The binder covers a mostly helical surface of Mini-ribonuclease 3 from Alicyclobacillaceae, where exposed leucines, alanines, a valine and a proline lie among histidines and acidic side chains. All structures and binding effects described here are computed rather than measured.

Target sequence: MKQLWRVEDISPLGLAFIGDAIWEIYARNHCLNLGVRRPRDLHLRCTRYVAASAQAEALKMLEPVLNEAELEMVRRGRNQKSAHVRRNVDVLVYRYSTGFETLIGYLHATDQIERLHELAALALAYLDEIER

Starting minibinder, 71 residues: SPSPVEELRRLEREALAYGPQAIRLEKKKRKLRAKYKRSGDPADRRRLEKVEKQIAKVWKEVGKVSKEIIQ

The predicted pose of the binder on its target:
């Protein structure tokens, strides 16, 4: 996919913007790989991976094994203030989910495809493990 | 023979099983990096390089399993 922009010119929220879409693709493909077929069931199952709480839990599990550049991207994403803090969403959970999406967007935008696969696979596996 | 979903779940457990080792090695690397910064000792640099190689080996194996989970 053609990229006319440079990562260093994009805010952490801009990276989270594309990271949200990239993670959605991983999550949707994963639901199909788990054998889910009916559209309602696909939507319900996908929420287990794309919800802010799920992304926050995945990030907490990944943090100890992230390298310095990855940790910096997470920190920058987590430190973003939201203009629309909602009462039904924990501020800490929202910040962690933004950190996760910033990390995913960063890895995608810097063409670190193998690393992205590694971290996405661990995140999906962890979320399946803690589900029960 | 296991179903495709059962195989996927097995791959997930294999990937997660590398977690504790990866965490232990990262902590060791951080300590050795700090020590080398203080000492400047070539022996500390070599110890750091050994741990970095061990970390690379772990991620190589995680990478193989991750391809089977994702691709």
């Amino acid at each position: 996919m053609k990229q006319l922009w440079r990562v260093e010119d994009i805010s952490p929220l801009g990276l989270a913007f594309i990271g949200d879409a990239i993670w959605e693709i991983y999550a949707r493909n994963h639901c199909l790989n788990l054998g889910v077929r009916r559209p309602r069931d696909l939507h319900l199952r996908c929420t287990r991976y794309v919800a802010a709480s799920a992304q926050a839990e995945a990030l907490k599990m990944l943090e100890p094994v992230l390298n310095e550049a990855e940790l910096e991207m997470v920190r920058r994403g987590r430190n973003q203030k939201s203009a629309h803090v909602r009462r039904n969403v924990d501020v800490l959970v929202y910040r962690y989910s933004t950190g996760f999406e910033t990390l995913i967007g960063y890895l995608h935008a810097t063409d670190q495809i193998e690393r992205l696969h590694e971290l996405a696979a661990l995140a999906l596996a962890y979320l399946d493990e803690i589900e029960r | 023979s296991p179903s495709p979903v059962e195989e996927l779940r097995r791959l997930e457990r294999e990937a997660l099983a590398y977690g504790p080792q990866a965490i232990r090695l990262e902590k060791k690397k951080r300590k050795l990096r700090a020590k080398y910064k203080r000492s400047g000792d070539p022996a500390d640099r070599r110890r750091l390089e050994k741990v970095e190689k061990q970390i690379a080996k772990v991620w190589k194996e995680v990478g193989k399993v991750s391809k089977e989970i994702i691709q």

The binder's first helix runs past target H30, L34 and A125 toward P64 and V65, while its second lies against target H117, E118 and L122. Each variant is made from the working design, meaning the best so far, and a substitution is carried forward only if it improves predicted binding.

With A15I, in the first helix, predicted binding deteriorates sharply. The alanine only grazes target L122, and the isoleucine variant yields no reliable bound arrangement, so there are no new contacts to interpret. The larger, branched side chain may simply lack room.

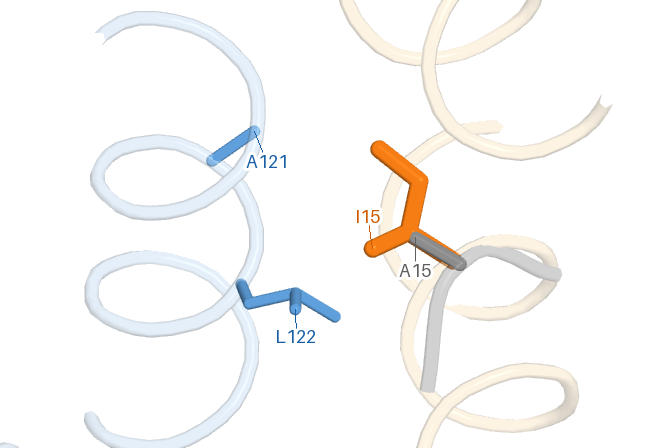
A15I beside target A121 and L122, with the old side chain gray, the new one orange and target residues blue. Throughout, dashed lines are the polar contacts of just the one model drawn; only those that persist from model to model count as bonds in the text.

I70Y, at the end of the second helix, enhances predicted binding and joins the working design. The isoleucine rests against target Y26, H117 and A121; tyrosine keeps Y26 and H117, plausibly suiting those rings with its own flat face. Elsewhere, binder I23, E26 and K27 gain contacts around target P64 and V65, while losses include the salt bridge from binder R33 to target E68, so the benefit may not be purely local.

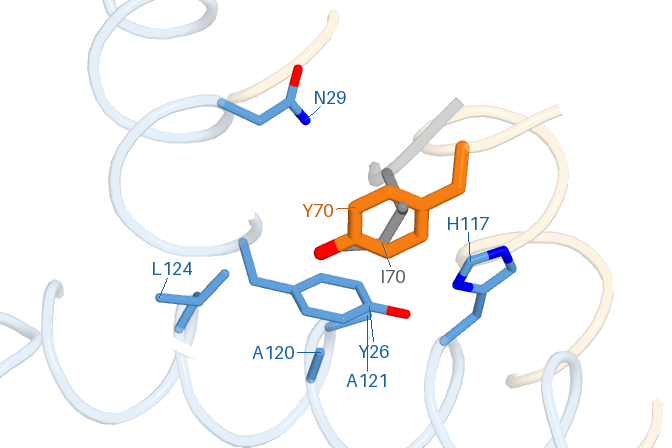
I70Y with target Y26, H117 and A121.

The Y70H variant is modelled to engage the target far less strongly than the working design. Histidine still meets target Y26 and H117 and even adds a hydrogen bond to the H117 backbone. The contacts don't explain the drop, though a smaller, more polar ring may bury less favorably.

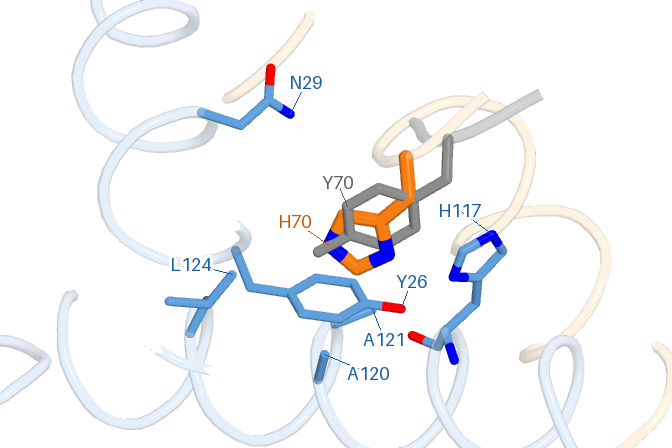
Y70H with target Y26, H117 and A121.

Carrying E12Q in its first helix, the binder roughly matches the working design in predicted binding. Glutamate hydrogen-bonds to target H30 and touches A125, but sits near the like charge of D128. Glutamine keeps the H30 and A125 contacts and hydrogen-bonds to D128. That looks tidier but brings no clear gain, so E12 stays.

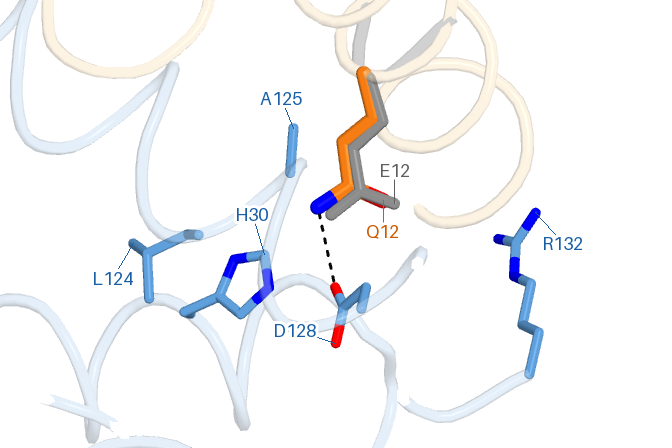
E12Q among target H30, A125 and D128.

For E26T, further along the first helix, binding is expected to persist unchanged. Glutamate leans on target V65, whereas the shorter threonine only skims P64 and V65, suggesting that this contact is dispensable.

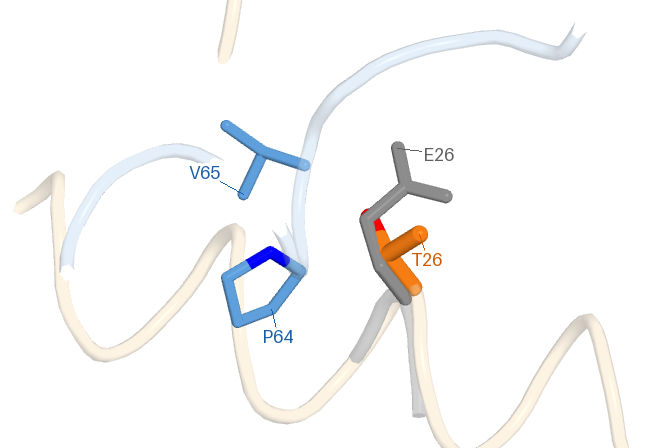
E26T beside target P64 and V65.

P4S, near the binder's N-terminus, preserves predicted binding. Proline and serine each just brush target N33, as fits a peripheral position.

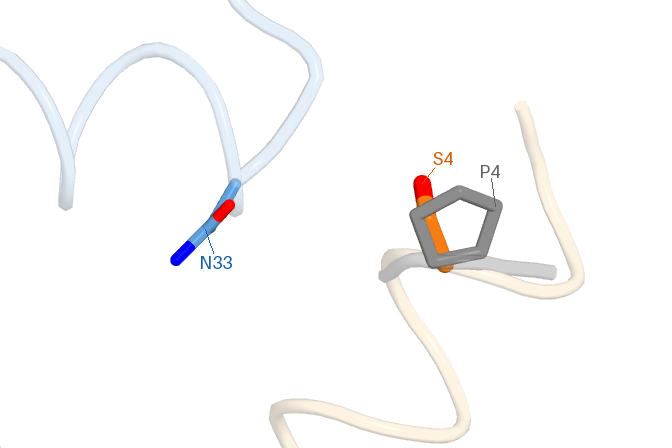
P4S near target N33.

The E12Y variant is computed to bind much less strongly than the working design. Tyrosine retains the hydrogen bond to target H30 and lies against H30, A121 and A125, but binder L8 loses its hold on target H30 and L34. The bulky ring may be making its contacts at a neighbor's expense.

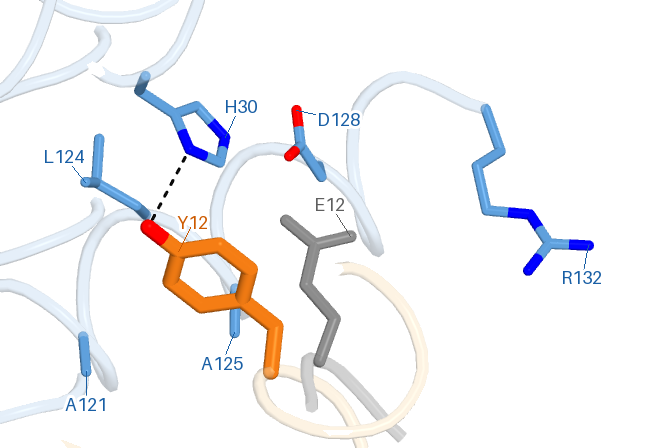
E12Y among target H30, A121, A125 and D128.

With E26D, the binder falls far short of the working design in predicted binding. Aspartate gives up target V65 and hardly reaches P64, and binder K27 and R30 no longer nestle against that proline. Since threonine is tolerated, shortening alone is an unlikely cause; a charge held closer to the backbone may unsettle this patch.

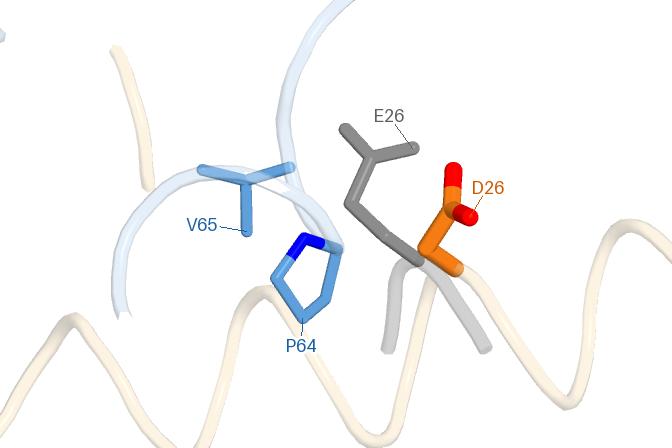
E26D beside target P64 and V65.

For K29R, in the first helix, predicted binding stays about level. Neither side chain makes lasting contact with the target, and the positive charge is conserved.

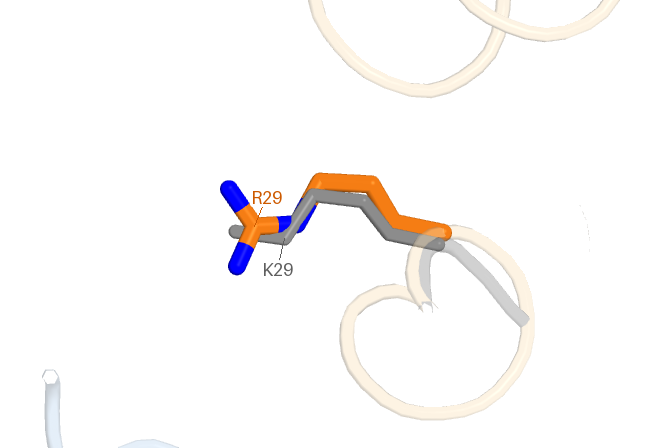
K29R, with no target residue close enough to be drawn.

A15I, now made alongside Y70, greatly diminishes modelled binding. Alanine sits lightly over target A121, L122 and A125. Isoleucine presses against A121 and L122, while binder V62 loses its contact with target L122. Extra bulk here probably disturbs the seating of the second helix.

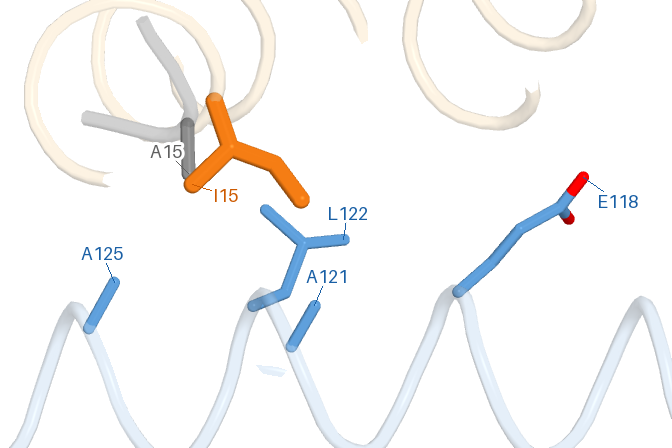
A15I with target A121, L122 and A125.

The E12I variant is predicted to hold the target far more weakly than the working design. Isoleucine touches target H30 and A125 and removes the like-charge pairing with D128, but its side chain cannot hydrogen-bond. Leaving the nearby polar groups without a partner is a plausible cost.

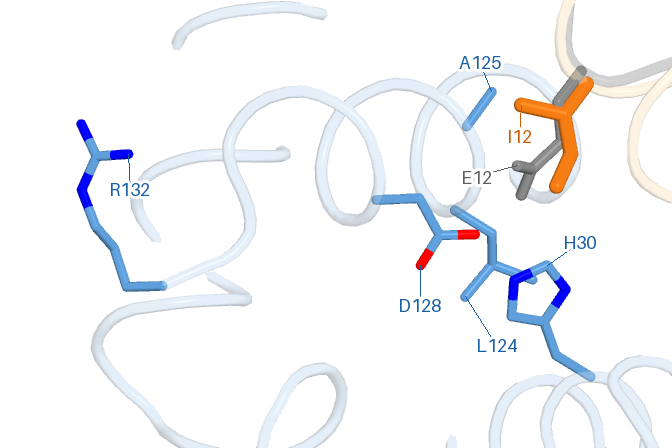
E12I among target H30, A125 and D128.

Carrying I23R in the first helix, the binder underperforms the working design in computed binding. Isoleucine covers target M61, P64 and V65, whereas arginine loses M61, and binder K27 and R30 cease to rest on P64. A long, charged side chain seems a poorer match for this nonpolar patch.

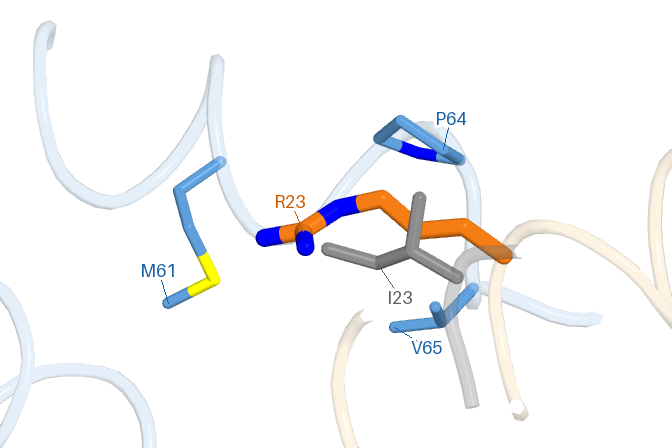
I23R against target M61, P64 and V65.

For V62Q, in the second helix, binding is expected to deteriorate markedly. Valine contacts target E118 and L122. Glutamine keeps E118 and hydrogen-bonds to its backbone, but both it and binder W59 lose target L122. The new bond apparently cannot repay the lost hydrophobic contact.

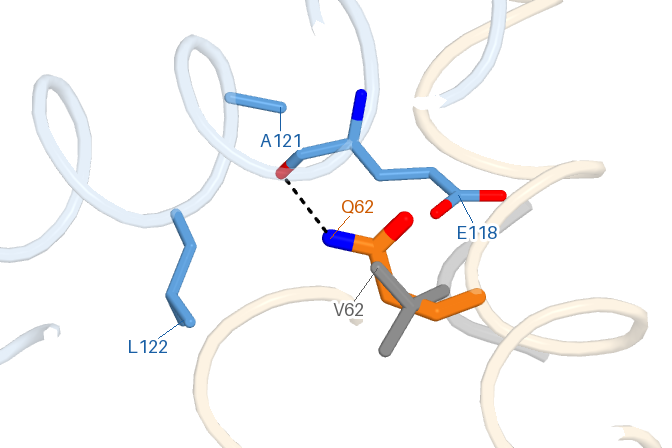
V62Q with target E118, A121 and L122.

I23M diminishes predicted binding. Methionine reaches target M61, P64 and V65 just as isoleucine does, though binder K27 slips off P64. The contacts explain little; the stiffer, branched isoleucine may fit at a lower cost in flexibility.

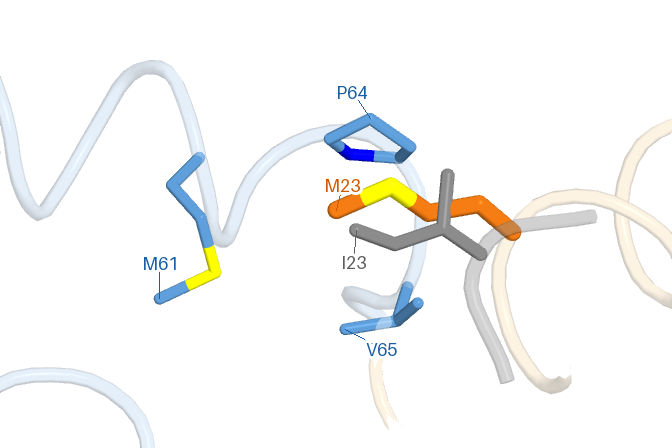
I23M against target M61, P64 and V65.

The R30Y variant, changed late in the first helix, is modelled to bind far less strongly than the working design. Arginine lies against target P64 and donates hydrogen bonds to the backbone of P64 and L66, while tyrosine finds no stable contact. A rigid ring presumably cannot reproduce arginine's reach toward those carbonyls.

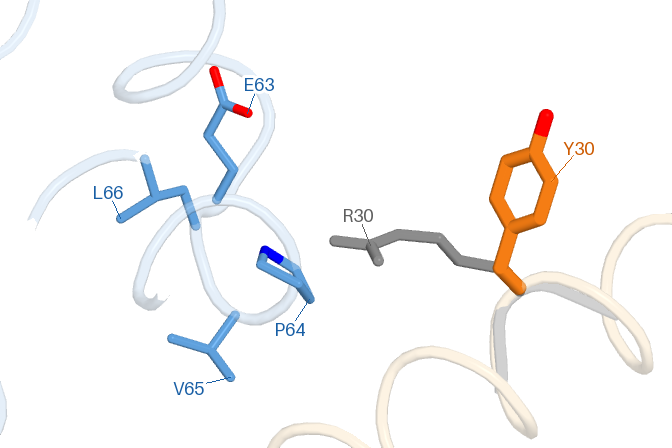
R30Y near target P64, V65 and L66.

With Y70T, the binder trails the working design by a wide margin in predicted binding. Threonine keeps target Y26 but trades H117 for A121, and far away binder R30 loses its hydrogen bond to target P64. A small polar residue seems unable to seat this end as tyrosine does.

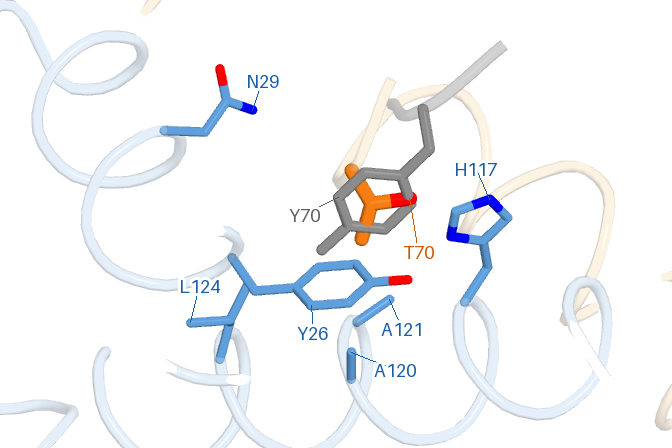
Y70T with target Y26, H117 and A121.

For V62I, predicted binding improves, and the substitution is carried forward. Isoleucine meets the same target residues as valine, E118 and L122. Its extra carbon probably fills the space more snugly while keeping the contact nonpolar.

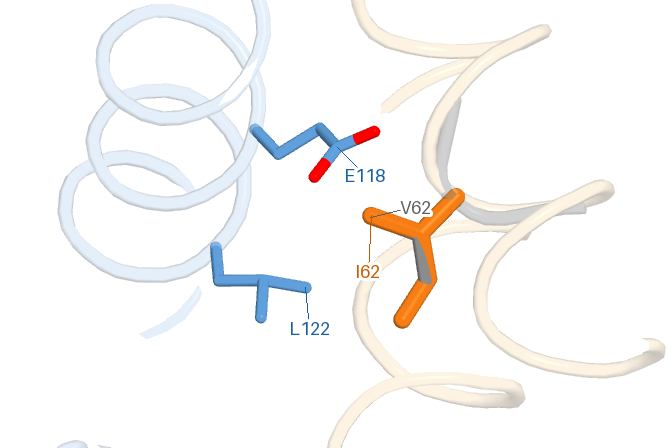
V62I with target E118 and L122.

E12N leaves computed binding about the same, so glutamate remains. Asparagine keeps target A125, drops the hydrogen bond to H30 and forms one with D128. Taken with the other substitutions here, this suggests that modest size and polarity matter more than any particular hydrogen bond.

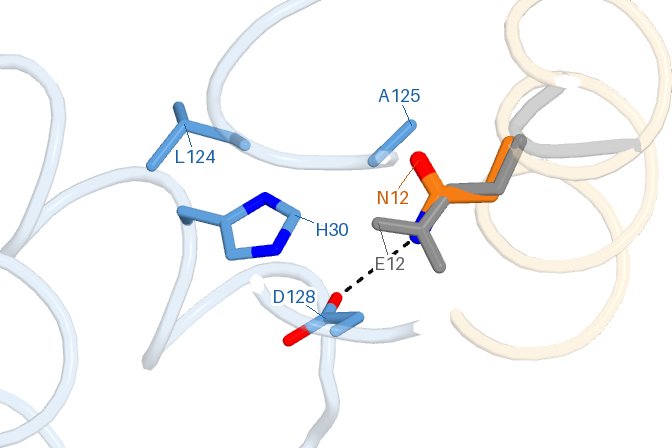
E12N among target H30, A125 and D128.

The best design overall carries V62I/I70Y and is predicted to bind far better than the start, with a confidently modelled interface.

Final sequence: SPSPVEELRRLEREALAYGPQAIRLEKKKRKLRAKYKRSGDPADRRRLEKVEKQIAKVWKEIGKVSKEIYQ

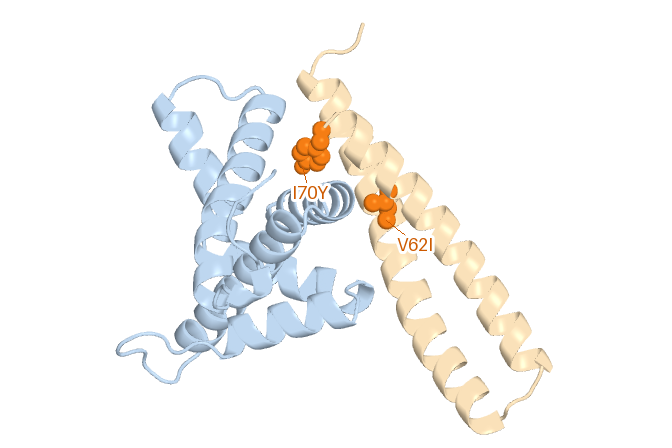
The final complex, with the target pale blue, the binder pale orange and the V62I/I70Y side chains as orange spheres.

For this target, the predictions favor closely fitted nonpolar contacts backed by a few polar ones. On the binder's second helix, that means tyrosine at 70 against target Y26 and H117, and isoleucine at 62 against E118 and L122. On the first helix, they favor a small residue at 15, isoleucine at 23 over target M61, P64 and V65, arginine at 30 to reach the P64 backbone, and glutamate, glutamine or asparagine at 12. Binder V5, L8, L16, K27, W59 and S66 also line the interface, but their preferences are untested.

Binder positions 4 and 29 tolerate the substitutions tried, and 26 accepts threonine. The predictions argue against bulk at 15, tyrosine or isoleucine at 12, long flexible side chains at 23, aspartate at 26, tyrosine at 30, glutamine at 62 and smaller polar residues at 70, even where the substitution adds a hydrogen bond.